Mutating a minibinder against AlgF

The target was the alginate biosynthesis protein AlgF from Rhodobacterales.

Target sequence: MISLEFRILCIAVAFWAASSALAQDNSLYTEAASDDASFVRFVGFQGGTLASFAGKTFDLSLVDAGAYIPVSSSTLEDVPAGRFQTVLRKVDGSVVTVVEAARNRQTKVFLFLINTTQQPLELRLADNSATVIEAVPSGESGQRGVNPVSVSLGVFAQGADNPLGAFDVQLQRGQNLSFVATEQGIELIENSFGPVAK

Starting minibinder sequence: DALARYRRLEAEIREFLREVAALDTPAWRALSSEEKAAILEEAENQLAALLEELAETGHPLVEYVIEQSFAVFRKIARRLR

A model of the two together, with the target as the first chain:
């Protein structure tokens, strides 16, 4: 249990230090997204620079692969503010859009399972000792907030003993991870944000 | 109201991060590794508490601000170690 006196001491040290400090301003953040922003990412668009979503064309050359693009929902067809979506282009050229599971808006690590396969999938500890995200149906996503920890995770078909893909991860607060499943395998994406779309 | 609370908290979080970044002084550098780690852990806990208040506003940008704020904090903390 950390006492109030300890917190006051830490603040006092910070205030004494601030008298000579180098301060950084809004440059610590990326460009501010609009109040009605939604968030879309494009996965599997290798070699392409343009993608369409909800009536708008996005220039993917401006963003790191798999990063969410903040975009005003008023510029999109049928997308409410705050929604997260993954647009995935499969190797056969077909495109699947998954509306991501609602975030519970806590300051934990969030794990996401994005299932574009034909079968239910779940996220488990890689040694199969516990389920982290229960069965996610085809075309859907699931999510789980967890505490920061180093862990091995695997994506399993429901009922299977061996994972379709397994990953060693180090989870930090606010560092969200997505397990994106296709028939070809599992891609692990560290969630990040790109420039605001105009 | 909820929007006004969001804006106040968002500004408060930006100022908090600025204060943490400003810790890099001779007094800070004189601290032991254990002392620095304790202060940074408490700072991260305070950031998390502010971000949980922000999330209670229900604003569409809260998930974006949460992720960005922790990314900024990790960058600052790495420099301060």
């Amino acid at each position: 249990m950390i006492s109030l006196e300890f917190r006051i001491l830490c603040i006092a040290v910070a205030f004494w230090a601030a008298s000579s400090a180098l301060a950084q301003d809004n440059s610590l953040y990326t460009e501010a997204a609009s109040d009605d922003a939604s968030f879309v990412r494009f996965v599997g668009f290798q070699g392409g620079t343009l993608a369409s979503f909800a009536g708008k064309t996005f220039d993917l050359s401006l963003v790191d692969a798999g990063a969410y693009i903040p975009v005003s929902s008023s510029t999109l067809e049928d997308v409410p503010a705050g929604r997260f979506q993954t647009v995935l282009r499969k190797v056969d050229g077909s495109v699947v859009t998954v509306v991501e599971a609602a975030r519970n808006r806590q300051t934990k690590v969030f794990l996401f399972l994005i299932n574009t396969t034909q079968q239910p999938l779940e996220l488990r500890l890689a040694d199969n000792s516990a389920t982290v995200i229960e069965a996610v149906p085809s075309g859907e996503s699931g999510q789980r907030g967890v505490n920061p920890v180093s862990v091995s995770l695997g994506v399993f078909a429901q009922g299977a003993d061996n994972p379709l893909g397994a990953f060693d991860v180090q989870l930090q607060r606010g560092q969200n991870l997505s397990f994106v499943a296709t028939e070809q395998g599992i891609e692990l994406i560290e969630n990040s944000f790109g420039p605001v779309a105009k | 109201d909820a929007l006004a609370r969001y804006r106040r908290l968002e500004a408060e979080i930006r100022e908090f991060l600025r204060e943490v970044a400003a810790l890099d002084t001779p007094a800070w550098r004189a601290l032991s590794s254990e002392e620095k780690a304790a202060i940074l852990e408490e700072a991260e806990n305070q950031l998390a508490a502010l971000l949980e208040e922000l999330a209670e506003t229900g604003h569409p940008l809260v998930e974006y601000v949460i992720e960005q704020s922790f990314a900024v904090f990790r960058k600052i903390a790495r420099r301060l170690r």

Every structure here was computed, and every effect came from comparing predicted interfaces rather than from a measurement.

1. Let's begin with I39→V, in the binder's third helix, where the isoleucine had no consistent contact with the target. Adding I39→V to the binder was predicted to make binding about the same. The valine settled against the target's L9, while binder L23, A43 and Q46 picked up contacts with target V13, F6 and S3, respectively. These additions along a helical stretch of the target brought no clear benefit, which suggested that it contributed little. The starting design remained the running best.

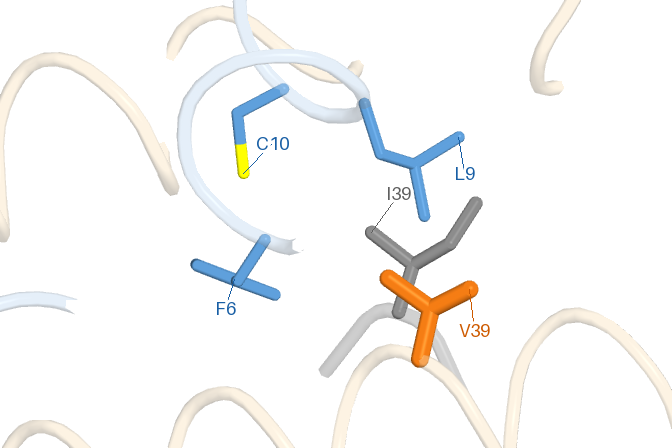
The I39→V site beside target F6, L9 and C10, with the old side chain in gray, the new one in orange and the target's residues in blue. Each close-up shows one of several predicted models, with close polar atoms joined by dashes; some don't hold up in repeat predictions, and the text doesn't count them.

2. The mutation F70→H sat in the binder's fourth helix, where the phenylalanine rested against target T107, R173 and G174. Introducing F70→H lowered predicted binding to the target. The histidine still reached R173 and G174 but lost T107, and the hydrogen bond from binder E52 to T107 went too. A smaller, more polar ring was probably less able to span these two target loops. F70 stayed.

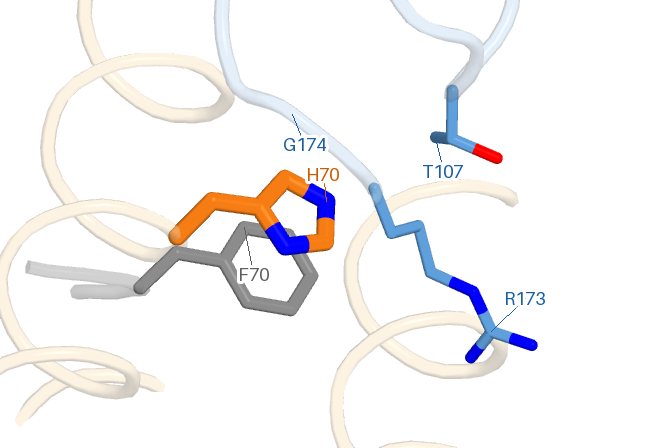
The F70→H site with target T107, R173 and G174.

3. With E10→F we moved to the first helix, to a glutamate that made no lasting contact with the target. Engineered into the running best, the E10→F mutation roughly preserved modelled binding. The new ring lay against target Y29, and binder L23, T25 and I39 gained contacts with target V13, W16 and F6, while binder L61 lost target A33. Pairing aromatic rings can be favorable, but here it seemed to add little, and the mutation was not kept.

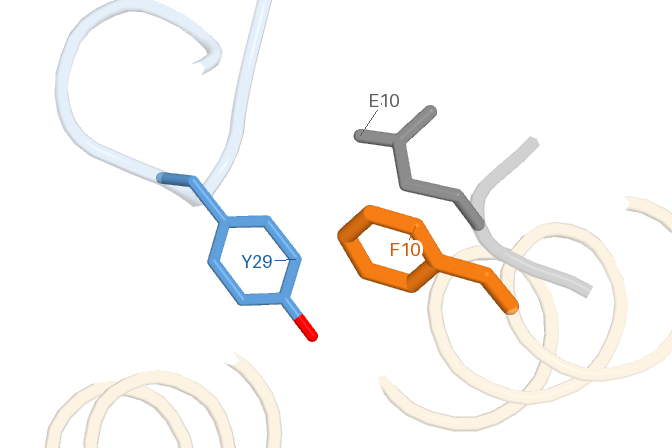
The E10→F site with target Y29.

4. Q46→S shortened a glutamine in the third helix that only grazed the target's R7. From the predictions, I'd call Q46→S neutral for binding the target. The serine just brushed target S3 and F6. Elsewhere, binder L23, A43 and A48 met target V13, F6 and R173, and binder R74 lost target Q172. One marginal polar side chain had apparently replaced another, and the running best did not change.

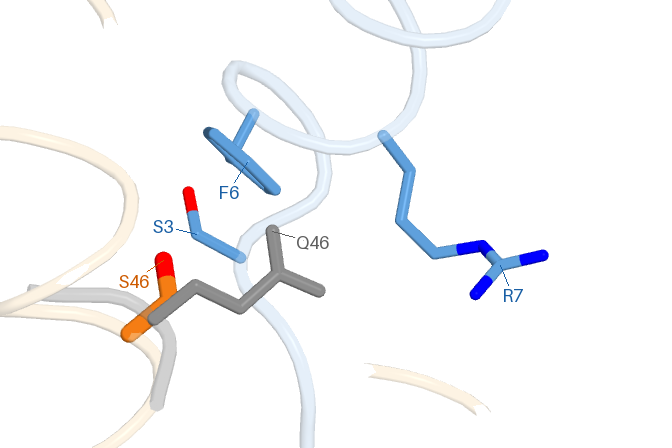
The Q46→S site with target S3, F6 and R7.

5. Next came E63→P, near the beginning of the fourth helix. The glutamate touched target F84, R103 and R105 and formed a hydrogen bond to the backbone of R105. For the E63→P mutant, predicted affinity for the target rose sharply relative to the running best. The proline sat against R103 and R105, without the F84 contact or the hydrogen bond. Binder N45 also lost its hydrogen bond to target R173, and binder E52 and L61 lost packing with target T107 and A33. So the contacts alone did not explain the gain. Proline is often accommodated in a helix's first turn, and my inference was that it stiffened this part of the binder in a shape that suited the target. This mutant became the running best.

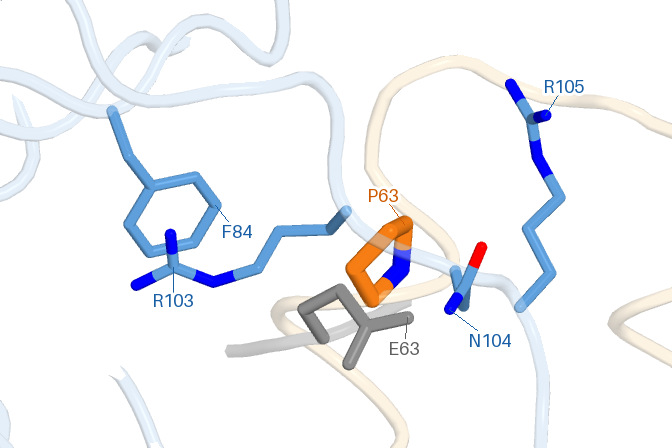
The E63→P site with target F84, R103, N104 and R105.

6. Back in the first helix, L23→F enlarged a leucine that made only glancing contact with target C10. Adding L23→F to the binder made no real difference to computed binding. The phenylalanine leaned on both C10 and V13 of the target. A hydrophobic ring suited those neighbors chemically, yet covering more of this target helix again seemed to count for little. L23 was retained.

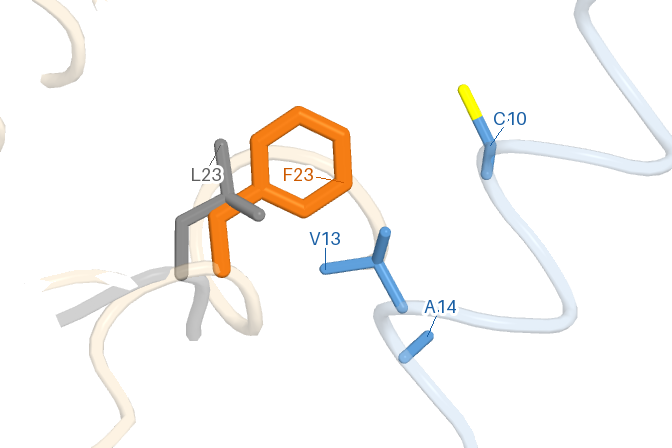
The L23→F site with target C10, V13 and A14.

7. H59→M lay in the binder loop leading into the fourth helix, where the histidine sat against target D35. Introducing H59→M reduced predicted binding to the target. The methionine gave up D35 and only skimmed target R105, although binder N45 regained its hydrogen bond to target R173. A polar ring that can donate hydrogen bonds was probably a better neighbor for an aspartate than a flexible, nonpolar chain. The histidine stayed.

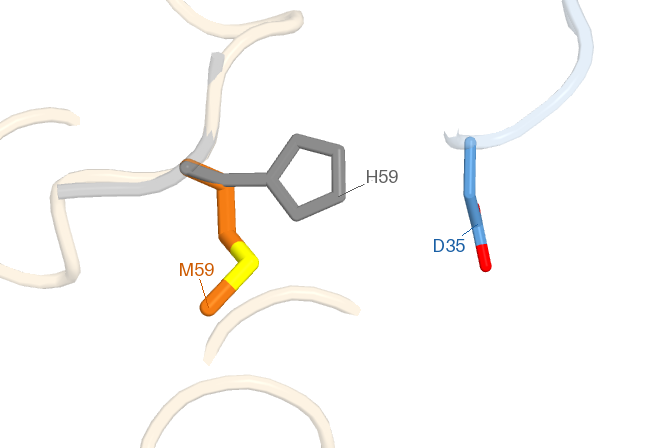
The H59→M site with target D35.

8. Q46→R returned to the third-helix glutamine, which in the running best had no regular partner on the target. Engineered into that design, the Q46→R mutation left expected binding about where it was. The arginine found no regular partner either. Salt bridges appeared between binder E44 and target R173 and between binder E67 and target R103, while hydrogen bonds from E67 to target N176 and from binder R74 to the R173 backbone disappeared. With serine and arginine both tolerated, position 46 looked peripheral, and it remained glutamine.

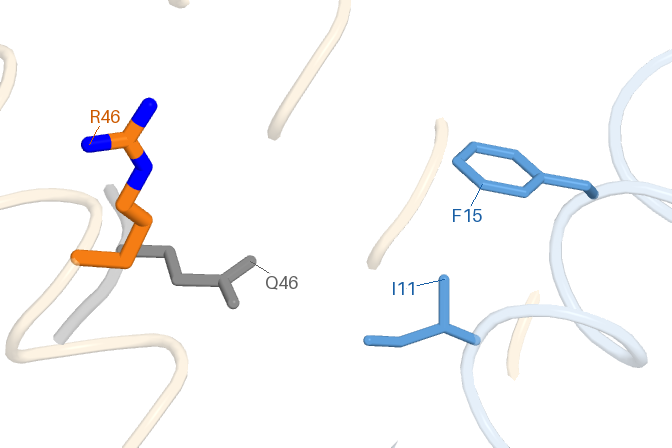
The Q46→R site with target I11 and F15.

9. V62→Y put a large aromatic side chain early in the fourth helix, where the valine nestled against target R105. Going by the model, I'd call V62→Y a loser for binding the target. The tyrosine contacted N104 and R105 and hydrogen-bonded to the backbones of R103 and N104. Binder H59 gained a hydrogen bond to target D35, and binder E52 and L61 recovered their packing with target T107 and A33. But binder G58 lost its backbone hydrogen bond to R105, P63 lost R105 as well, and L61 lost D35. The bulky ring probably bought its new contacts by disturbing its neighbors' fit. V62 was kept.

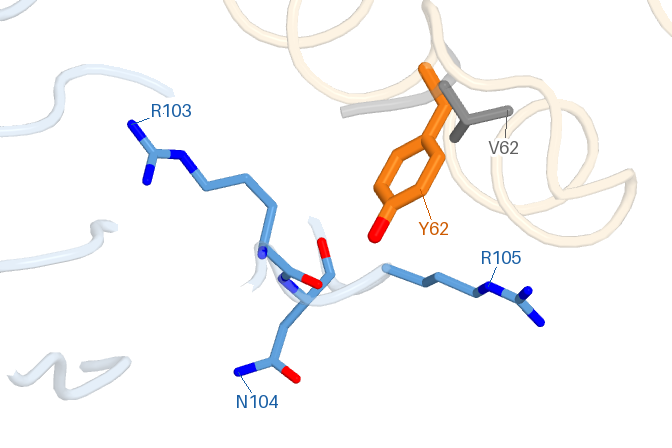
The V62→Y site with target R103, N104 and R105.

10. One residue earlier in that helix, L61→E replaced a leucine tucked against target D35, A37 and F39. For the L61→E mutant, predicted affinity fell steeply relative to the running best. The glutamate left A37 and F39 for target A33 and S34, hydrogen-bonding to the A33 backbone, and its negative charge ended up close to that of D35. Binder P63 traded target R105 for F84, and new hydrogen bonds from binder N45 and H59 did not make up the difference. The likely cost was twofold: a hydrophobic patch lost its partner, and like charges were brought together. The leucine stayed.

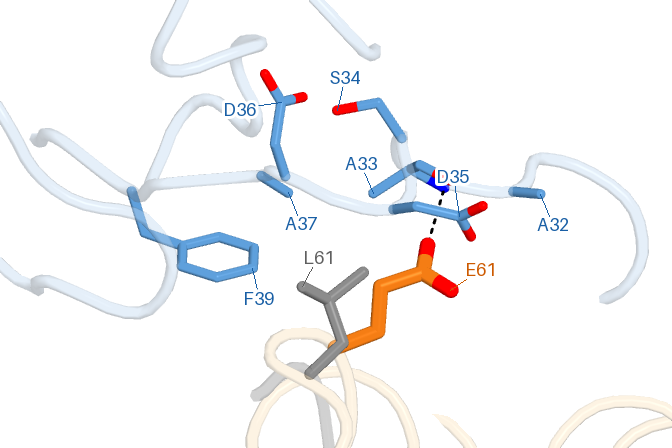
The L61→E site with target A32 through A37 and F39.

11. I39→W revisited the third-helix isoleucine, which still had no dependable contact with the target. Adding I39→W to the binder left modelled binding essentially unchanged. The tryptophan lay across target F6 and L9. Since small valine and large tryptophan had both reached this hydrophobic surface without a clear benefit, I inferred that it did little to hold the complex together. The mutation was not carried forward.

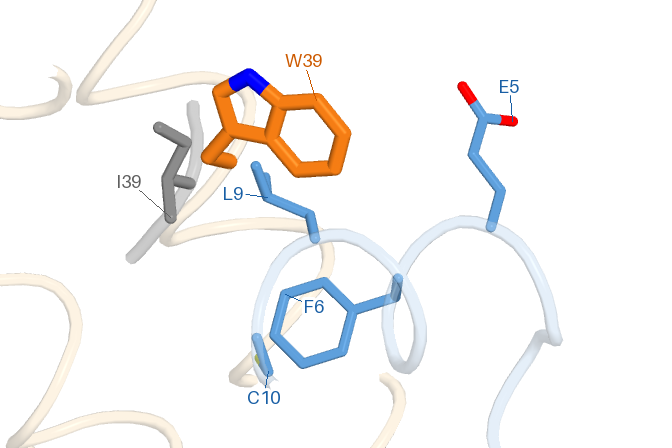
The I39→W site with target E5, F6, L9 and C10.

12. A22→E placed a charge in the first helix, at an alanine that lightly touched target A17. Introducing A22→E was predicted to leave binding to the target intact. The glutamate rested against the target's L22. Binder E44 and E67 again formed salt bridges with target R173 and R103, while E67 lost its contact with target N176. The new charge was probably exposed enough to cost little, and the running best stayed as it was.

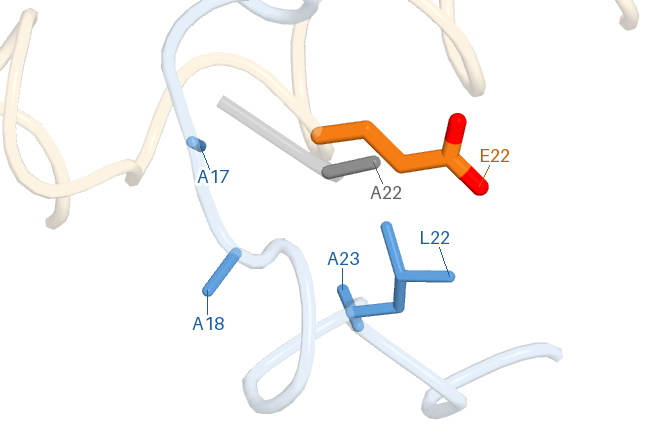
The A22→E site with target A17, A18, L22 and A23.

13. Also in the first helix, R14→F exchanged an arginine that lay against target A32. Engineered into the running best, the R14→F mutation loosened predicted binding to the target. The phenylalanine held no stable contact, and binder L61 lost target A37. Arginine's long, flexible chain may have reached this target loop in a way that a rigid ring could not, and its positive charge may have suited the acidic residues nearby. R14 was retained.

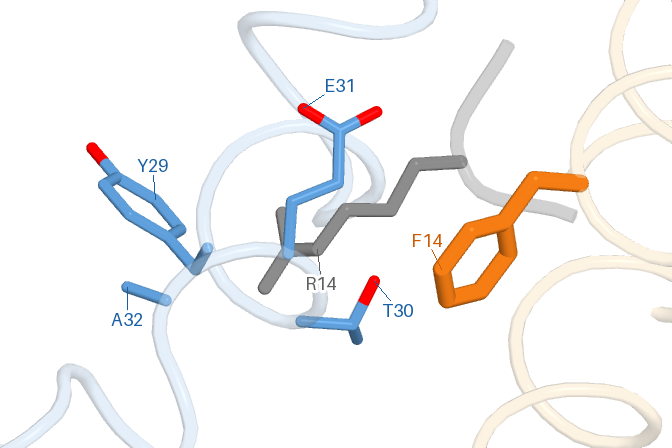
The R14→F site with target Y29, T30, E31 and A32.

14. R74→L sat farther along the fourth helix. The arginine touched target Q175, hydrogen-bonded to the backbone of R173 and formed a salt bridge with E190. On the predictions, I'd call R74→L a big winner for binding the target. The leucine gave up both polar interactions and fitted against Q172, G174 and Q175, while binder F70 lost G174. The salt bridges from binder E44 and E67 to target R173 and R103 appeared too, but they had also turned up in neutral mutants, so they were unlikely to explain the gain alone. More probably, a compact, branched side chain matched this loop better than a long, mobile, charged one. R74→L joined E63→P in the running best.

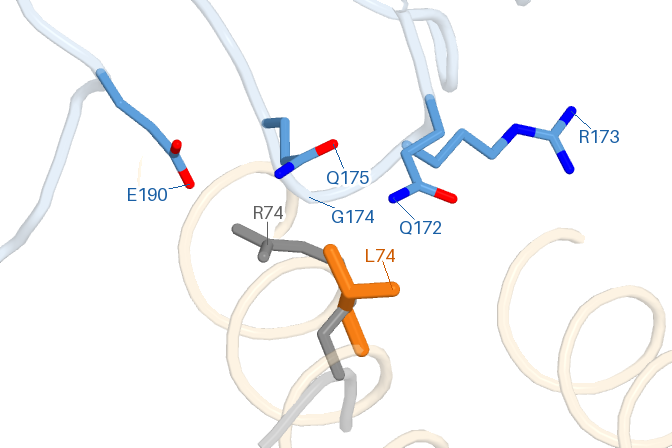
The R74→L site with target Q172, R173, G174, Q175 and E190.

15. L61→Y went back to the leucine near the start of the fourth helix, still seated against target D35, A37 and F39. For the L61→Y mutant, computed affinity dropped relative to the running best. The tyrosine kept A37 and F39 but exchanged D35 for A32. Binder Y64 lost target A33 and gained a hydrogen bond to target T30, and binder V72 met target L28. The larger, polar-tipped ring seemed to shift the local fit. Taken with the glutamate result, this suggested a site suited to a nonpolar side chain of about leucine's size, and L61 stayed.

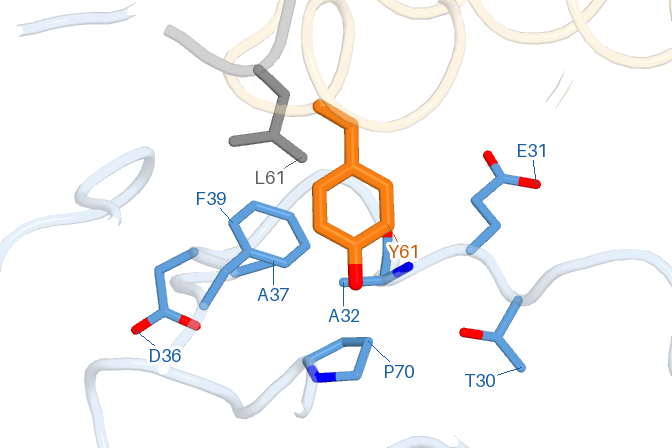
The L61→Y site with target T30, E31, A32, D36, A37, F39 and P70.

16. L74→F changed the fourth-helix leucine that lay against target Q172, G174 and Q175. Adding L74→F to the binder was predicted to make binding weaker. The phenylalanine touched only R173, losing the leucine's partners, and binder R14 lost target A32. Hydrophobicity alone was apparently not enough here; the flat ring probably fitted the loop less well than the branched chain. L74 was kept.

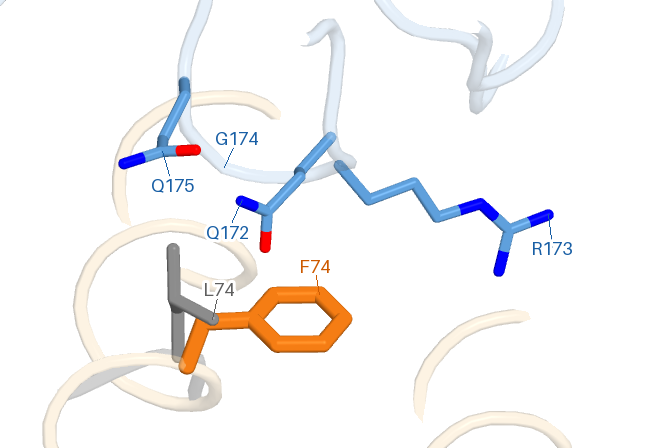
The L74→F site with target Q172, R173, G174 and Q175.

The best design overall was therefore E63→P/R74→L, predicted to bind far better than the starting design, with a confidently modelled interface.

Final minibinder sequence: DALARYRRLEAEIREFLREVAALDTPAWRALSSEEKAAILEEAENQLAALLEELAETGHPLVPYVIEQSFAVFLKIARRLR

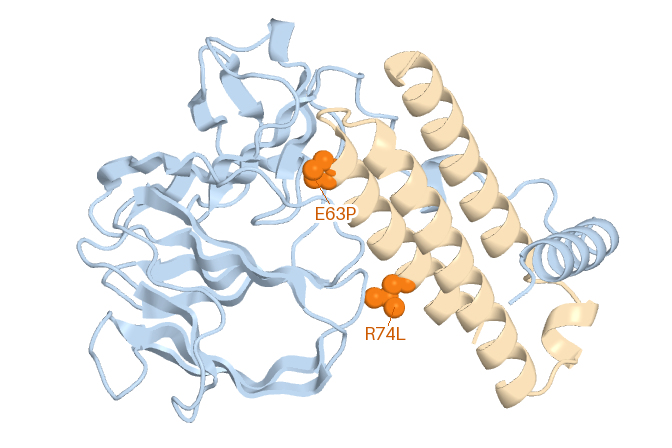
The whole final complex, with the target in pale blue, the binder in pale orange and the side chains that differ from the start as orange spheres.

So what did this target want? The predictions favored an interface carried by the binder's fourth helix and the loop before it. They favored leucine at 61 against target A37 and F39, a small valine at 62 and a rigid proline at 63 by target R105, phenylalanine at 70 between target T107 and R173, and leucine at 74 against the loop from Q172 to Q175. Histidine at 59 beside target D35 and arginine at 14 beside target A32 also looked worth keeping. Binder Y64 and E67 both contacted target F193 in the final model, but neither was mutated.

Changes at binder positions 10, 22, 23, 39 and 46 made little predicted difference, even when they added contacts. What the predictions advised against was a negative charge at 61 next to target D35, methionine at 59, histidine at 70, and aromatic rings at 14, 61, 62 or 74. Overall, they favored a close fit to the target's loops and neighboring strand over extra bulk or extra hydrogen bonds.